The target is a HEPN domain-containing protein from Bacteroidota, and the sequence shown may be a single domain of it. Its binding site is mostly helical, with loop residues alongside.

Target sequence: METKVRGLFEEAFQKLEAAGEELCRPEEDVVSFLVCKHSQAAIENFLKGYLLKNNIEPKDYSNISSLYNKCLELNSNFSEIDLSNFTCKSYKPDSRSCTSISKVSGCFDIAGNLNSFLKKEKAFI

The binder is a 64-residue minibinder with three helices.

Starting sequence: MSRQALNVVKILIFLFSQDPEISDERIEAKGQRLVRRLSGVSYDEVMAEYFRRKAIYEAIYAAN

Here is the predicted structure of the unmutated complex.
């Protein structure tokens, strides 16, 4: 159980780093979709790891909104994480998707803020 | 500062958060590698902002 929690958090760290590394490329080289995909994966794994650490099965929550709402129910301090600008979706055909650097930067920022929040809450210990 | 510069700062802060014992020299080397491939981004500006945020981070997590 702690091994599974650690696995979720470690993958979240890897995806957050990958999103950030992509954003650090010259602007003409940044693949916005890739930033979106990695940021979304980081957010999902952070939230799933938190639920599992609290003995809540993450598979019962099928999207980021439901994962977040359950985390907020467990710990009201999650209100510090503002998902209002979360527009990232990782699947390819959607025109509302991760098409601009500024939108995907917002998703990266949300993932980074979640990382800092969870560290402050001692979730990674 | 530019978005690219801020993104370099964010990556450096993330690396520090993962390994608070990481030496300043290793962070500085990483910053140089990232900034080197960017045009119009000041290494000194990036590192100044990194150290500013590091100090804030340390103040928040001093009990960690």

On the target, the site includes the nonpolar F9, F13, L16, L23, F108 and F124, the acidic E10, E17, E21, E27 and D109, and the basic K119, K120 and K122. Every structure and binding outcome here comes from computer prediction rather than measurement. Each variant is built on and compared with the working design, the best so far, which at first is the starting sequence.

## F14N

Problem: What happens when F14, in the binder's first helix, becomes a small, polar asparagine?

Solution: Predicted binding is about unchanged, so the starting design stays. Binder F14 lies against target F13, L16 and E17, whereas asparagine reaches only L16. New hydrogen bonds, from binder S17 to target N115 and from binder R37 to the backbone of target E21, may offset the loss.

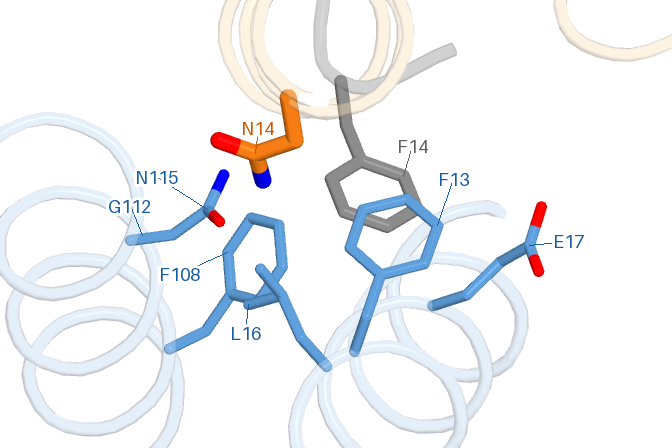
F14N near target F13, L16 and E17, with the old side chain gray, the new one orange and target residues blue. Throughout, dashed lines are the polar contacts of just the one model drawn; the description keeps to bonds found in a majority of the models.

## F14V

Problem: How does F14V, which keeps this position nonpolar but shrinks it, compare?

Solution: Computed binding stays about level, and the mutation is not kept. Valine also touches only target L16, and binder S17 again bonds to target N115. The aromatic ring seems to add little in this design.

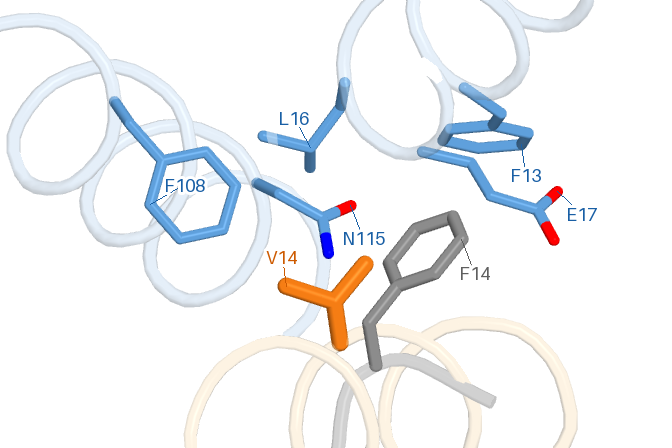
F14V beside target F13, L16 and E17.

## Q18F

Problem: What does Q18F do near the end of the binder's first helix?

Solution: It is predicted to improve binding greatly and joins the working design. Glutamine touches only target F13, while phenylalanine nestles among F9, E10, F13 and F124. Burying a ring among three target rings probably explains the gain. Binder R3 and Q4 also gain hydrogen bonds to the target backbone across L23, C24 and R25.

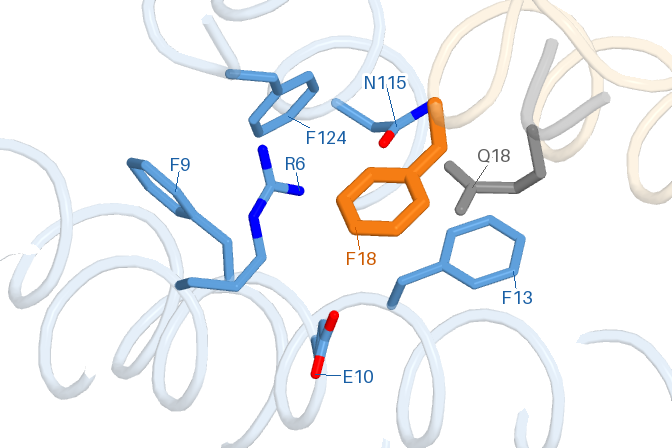
Q18F among target F9, E10, F13 and F124.

## F14R and F18L

Problem: What follows when F14R and F18L replace two first-helix rings together?

Solution: Predicted affinity is far lower, and both mutations are dropped. Beforehand, binder F14 contacts target L16, F108, G112 and N115, and binder F18 sits in the aromatic cluster. The variant cannot be placed reliably on the target, so there are no new contacts to interpret, and neither mutation can be singled out.

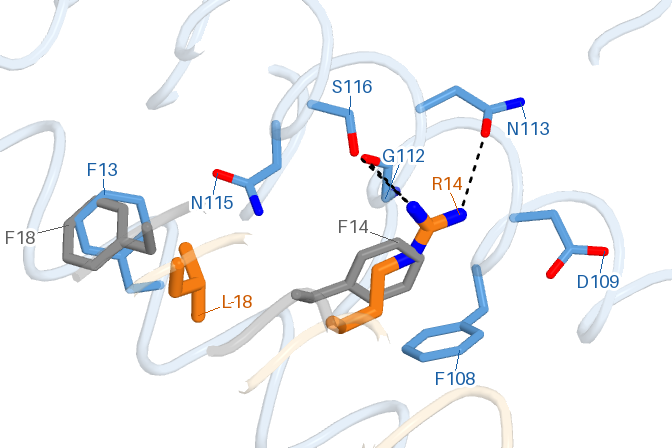
F14R and F18L with target F13, F108, G112 and N115.

## F14N and L15K

Problem: How do the neighboring mutations F14N and L15K fare as a pair?

Solution: Computed binding goes down sharply, leaving the working design as it is. Binder N14 keeps target L16 and N115 but loses F108 and G112. Binder K15 trades leucine's contact with target F13 for a salt bridge to target E17. The binder shifts and loses three hydrogen bonds to the target backbone. Since F14N alone is neutral in the starting design, lysine is the likelier cause, though it is not isolated here.

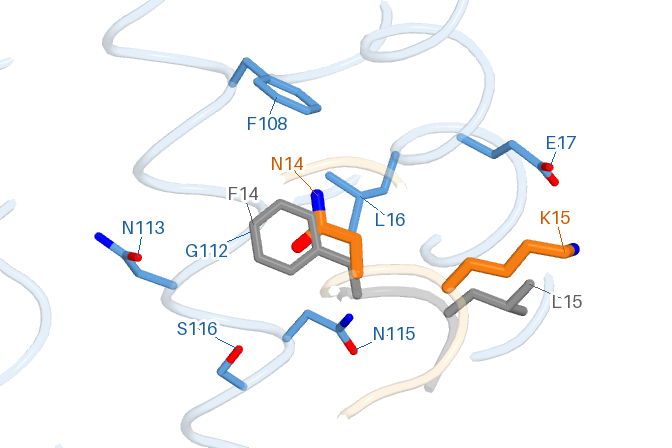
F14N and L15K near target L16, E17 and N115.

## I11Q and K30L

Problem: What is the effect of I11Q in the binder's first helix with K30L in its second?

Solution: The pair is predicted to impair binding severely and is discarded. Binder I11 rests on target G20 and E21, and binder K30 forms salt bridges with target E17 and E21. No dependable bound arrangement emerges for the variant. Losing the nonpolar contact, the charge pairing or both could be responsible.

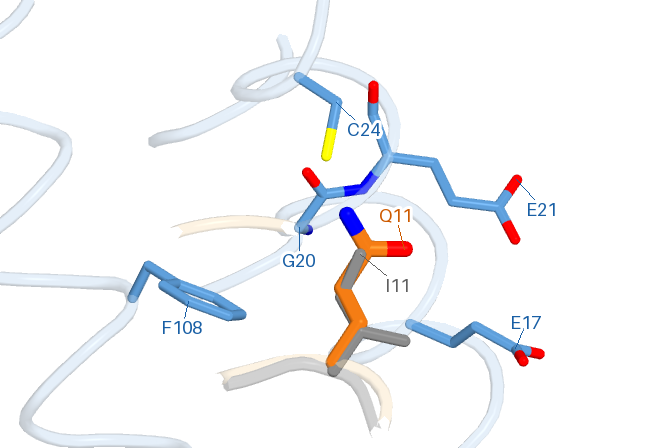
I11Q near target G20, E21 and C24, with the variant laid onto the earlier design's pose.

## R3Y and N7Y

Problem: What do two tyrosines, R3Y and N7Y, do at the start of the binder's first helix?

Solution: Predicted binding is reduced, so neither is kept. Binder R3 pairs with target E27 and bonds to the backbone of L23 and R25, while Y3 finds no lasting partner. Binder Y7 touches target L23 and S105 but lacks asparagine's hydrogen bond to the L23 backbone. Added bulk apparently does not replace these polar links.

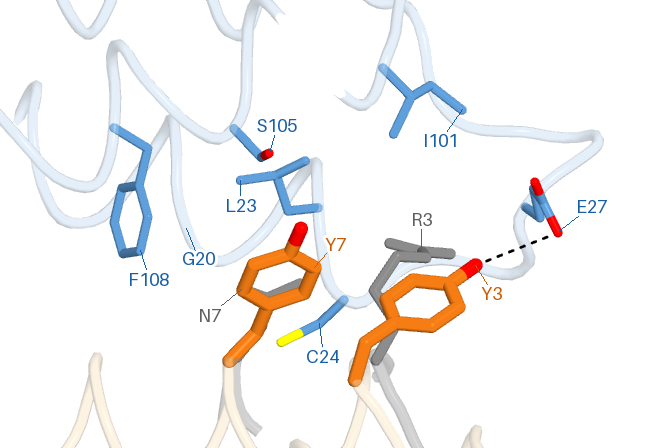
R3Y and N7Y beside target L23, E27 and S105.

## F18R

Problem: How does the binder respond to a positive charge introduced by F18R?

Solution: Predicted affinity is much lower, and F18 stays. Arginine forms a salt bridge with target E10 and still touches F13, but gives up F9 and F124. Three hydrogen bonds to the target backbone also disappear. A charge pair seems a poor exchange for filling the aromatic cluster.

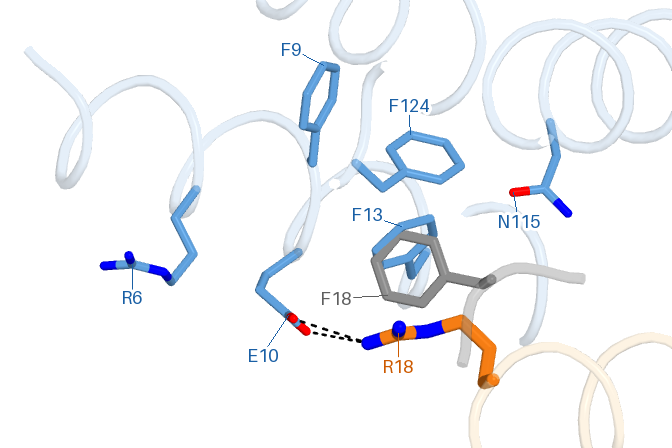
F18R with target F9, E10, F13 and F124.

## I11V and L15M

Problem: What comes of two conservative first-helix mutations, I11V and L15M?

Solution: Computed binding goes up, and both join Q18F in the working design. The smaller V11 keeps target G20 and releases E21, while M15 touches target F13 as leucine does. Binder V8 and L34 now reach target C24, and binder L38 reaches target P26, although two hydrogen bonds to the target backbone go. The helices may settle more snugly, but neither mutation can be credited alone.

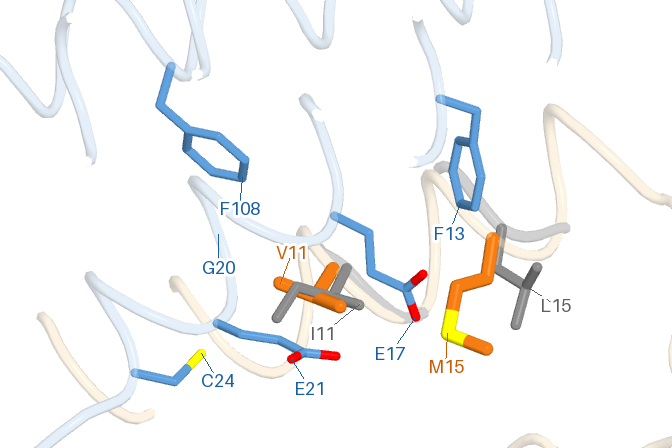
I11V and L15M near target F13, G20 and E21.

## F18L

Problem: What does F18L do on its own?

Solution: Predicted binding is greatly reduced, and leucine is not adopted. Of phenylalanine's four target partners, it retains only F13. Binder F14 also loses target F108, G112 and N115, touching F13 and E17 instead. Nonpolar character alone appears insufficient at binder position 18.

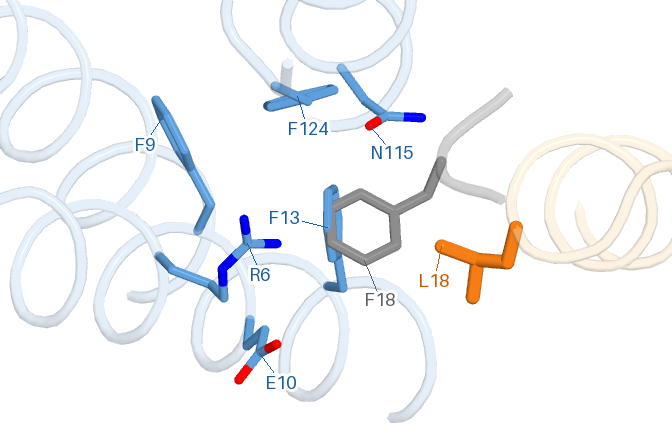
F18L beside target F9, F13 and F124.

## F18W

Problem: How does the larger ring of F18W compare?

Solution: Computed binding goes down steeply, so phenylalanine remains. Tryptophan touches target F9, E10 and F13 but misses F124, and binder M15 loses target F13. Shape probably matters here, since glutamine, arginine, leucine and tryptophan all lack the F124 contact.

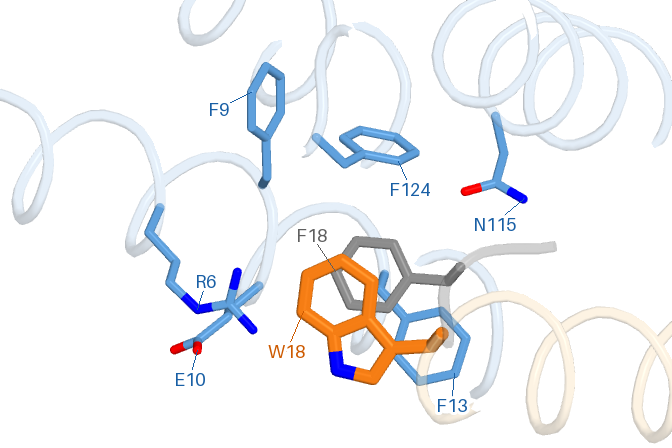
F18W among target F9, E10, F13 and F124.

## S17E

Problem: What changes when S17E puts an acidic side chain late in the binder's first helix?

Solution: Predicted affinity is about the same, and serine stays. Serine only grazes the target, whereas glutamate hydrogen-bonds to target N115 and S116 and leans on K119. Meanwhile, binder P20, I60 and N64 lose contacts with target K119, K120 and K122, respectively. The gains and losses may cancel.

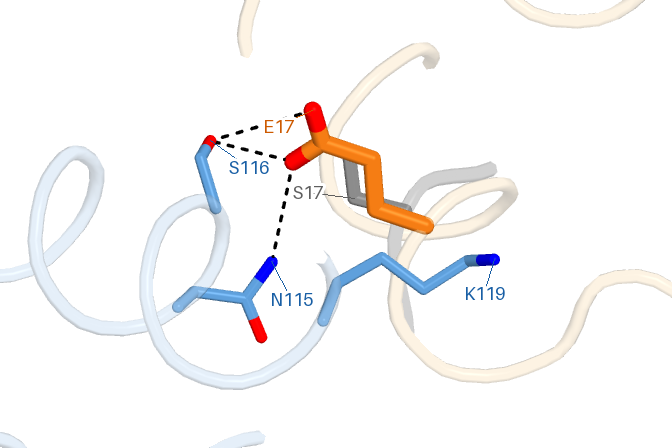
S17E next to target N115, S116 and K119.

## K30E

Problem: What happens when K30E reverses a charge in the binder's second helix?

Solution: The reversal is predicted to impair binding strongly and is not carried forward. Lysine bridges target E17 and E21, while glutamate loses both salt bridges and puts a negative charge near E21. This acidic patch appears to call for a positive partner.

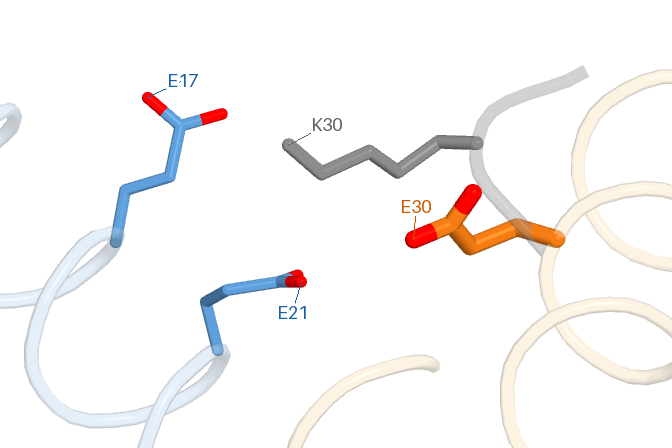
K30E with target E17 and E21.

## M15E

Problem: How does M15E, a switch from nonpolar to acidic in the first helix, affect the binder?

Solution: Predicted affinity is far lower, so methionine is retained. Its contact with target F13 gives way to a like-charge encounter with target E17, and binder F18 loses target F9 and E10. Repulsion may contribute, but the variant containing L15K also suffers, which suggests that nonpolar cover for target F13 matters.

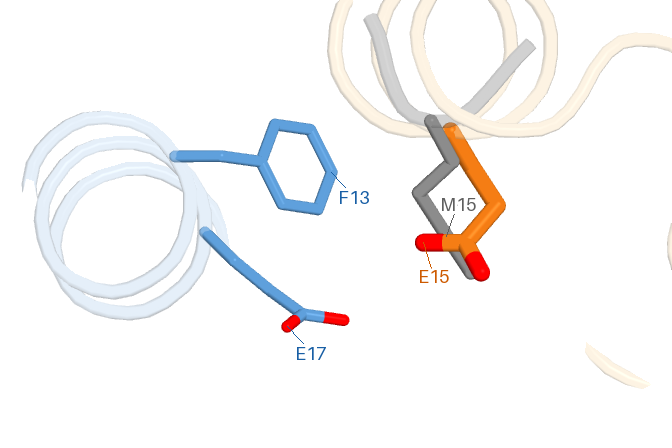
M15E beside target F13 and E17.

## N64Y

Problem: What does N64Y do in the loop at the binder's C-terminus?

Solution: Computed binding goes down by a wide margin, and asparagine stays. The backbone of binder N64 hydrogen-bonds to target K122, whereas tyrosine simply rests against that residue. Binder Q4 gains a bond to the backbone of target R25. These modest changes do not explain so large a drop.

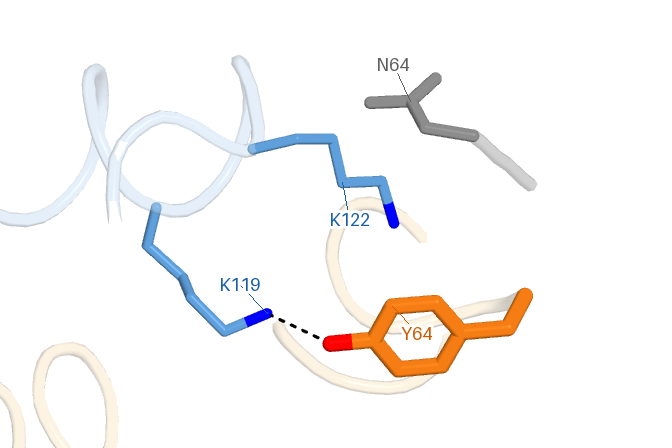
N64Y near target K119 and K122, with the old binder laid onto the new pose.

## S17R

Problem: How does S17R, with its long basic side chain, fare in the first helix?

Solution: Predicted binding is essentially unchanged, and the working design keeps serine. Arginine turns a glancing contact into a hydrogen bond to the backbone of target S116 and packing against K119. However, binder I60 loses target K120, and binder Y61 loses both K119 and K120. As with glutamate, local gains seem to be paid for elsewhere.

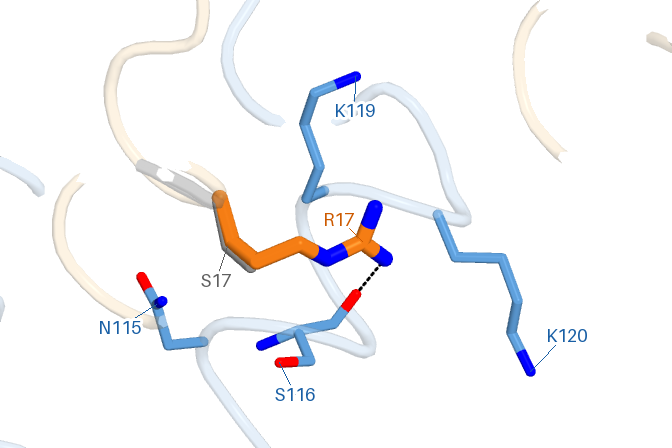
S17R with target S116, K119 and K120.

## R3Y and K10F

Problem: What results when R3Y and K10F exchange two first-helix charges for rings?

Solution: Predicted binding is sharply reduced, and the pair is set aside. Binder R3 forms a salt bridge with target E27, while binder K10 pairs with target D109 and lies against F108. The variant's position on the target is too uncertain to assign contacts. Removing two salt bridges is a plausible cause, with each mutation's share unknown.

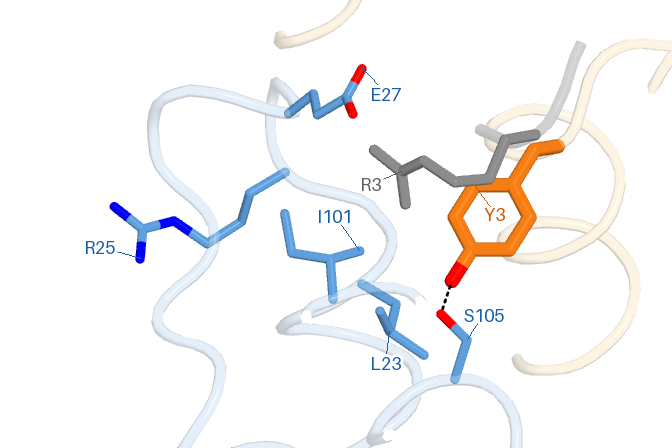
R3Y near target L23, R25 and E27.

## F14N with V11, M15 and F18 in place

Problem: What does F14N do in the current working design?

Solution: Predicted affinity is higher, and the mutation is kept. Asparagine preserves the contact with target L16 and the backbone hydrogen bond to target N115, while giving up F108 and G112. Binder R37 gains a salt bridge with target E21, which may help, though the contacts do not fully explain the result. The same mutation is neutral in the starting design, so its effect appears to depend on the surrounding sequence.

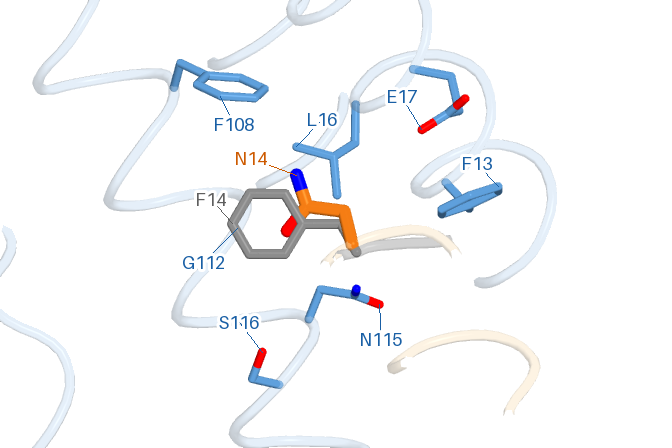
F14N beside target L16, F108, G112 and N115.

## R37I

Problem: What is the effect of R37I in the binder's second helix?

Solution: Computed binding holds roughly steady, and arginine stays. Binder R37 makes a salt bridge and a hydrogen bond with target E21 but lies against the like-charged target R25. Isoleucine touches target P26 instead, and binder K30 adds packing against target E21. Lost attraction and relieved repulsion may balance.

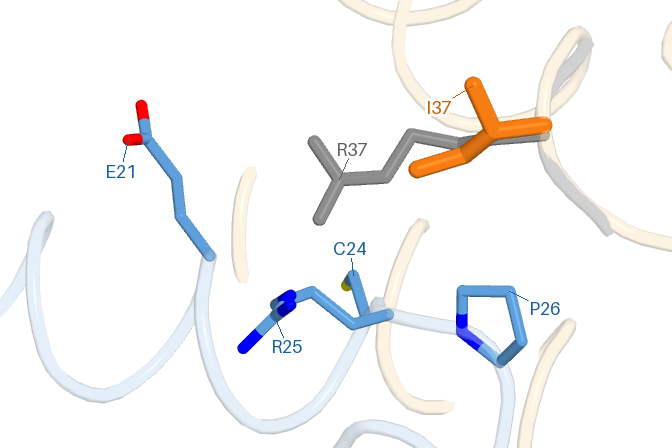
R37I with target E21, R25 and P26.

## What this target wants from a binder

The best design overall carries I11V, F14N, L15M and Q18F. Its predicted binding is far better than that of the starting design, and its interface is modelled with confidence.

Final sequence: MSRQALNVVKVLINMFSFDPEISDERIEAKGQRLVRRLSGVSYDEVMAEYFRRKAIYEAIYAAN

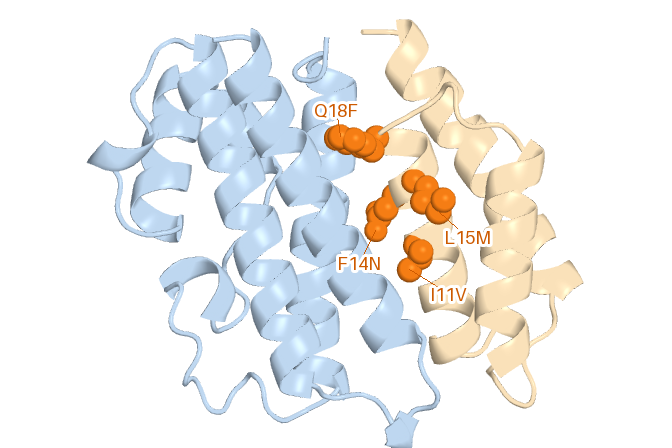
The whole final complex, with the target pale blue, the binder pale orange and side chains that differ from the start as orange spheres.

Above all, the predictions favor phenylalanine at binder position 18, set among target F9, F13 and F124. Along the same helix, they favor a compact nonpolar residue at position 11 over target G20 and a nonpolar one at 15 against target F13, with valine and methionine the best pair tried. Position 14 needs no ring, and asparagine is preferred to phenylalanine once those neighbors are present.

Around this core, the predictions favor positive binder residues facing the target's acids. The clearest case is binder K30 opposite target E17 and E21. Binder R3 with target E27 and binder K10 with target D109 fit the pattern, though that evidence comes from paired mutations. Asparagine is preferred to tyrosine at binder position 64 for unclear reasons, while positions 17 and 37 tolerate the replacements tried.

The changes to avoid, by these predictions, are a smaller, larger or polar side chain at binder position 18, a charge at 15, an acid at 30, and paired aromatic replacements of the polar residues early in the first helix.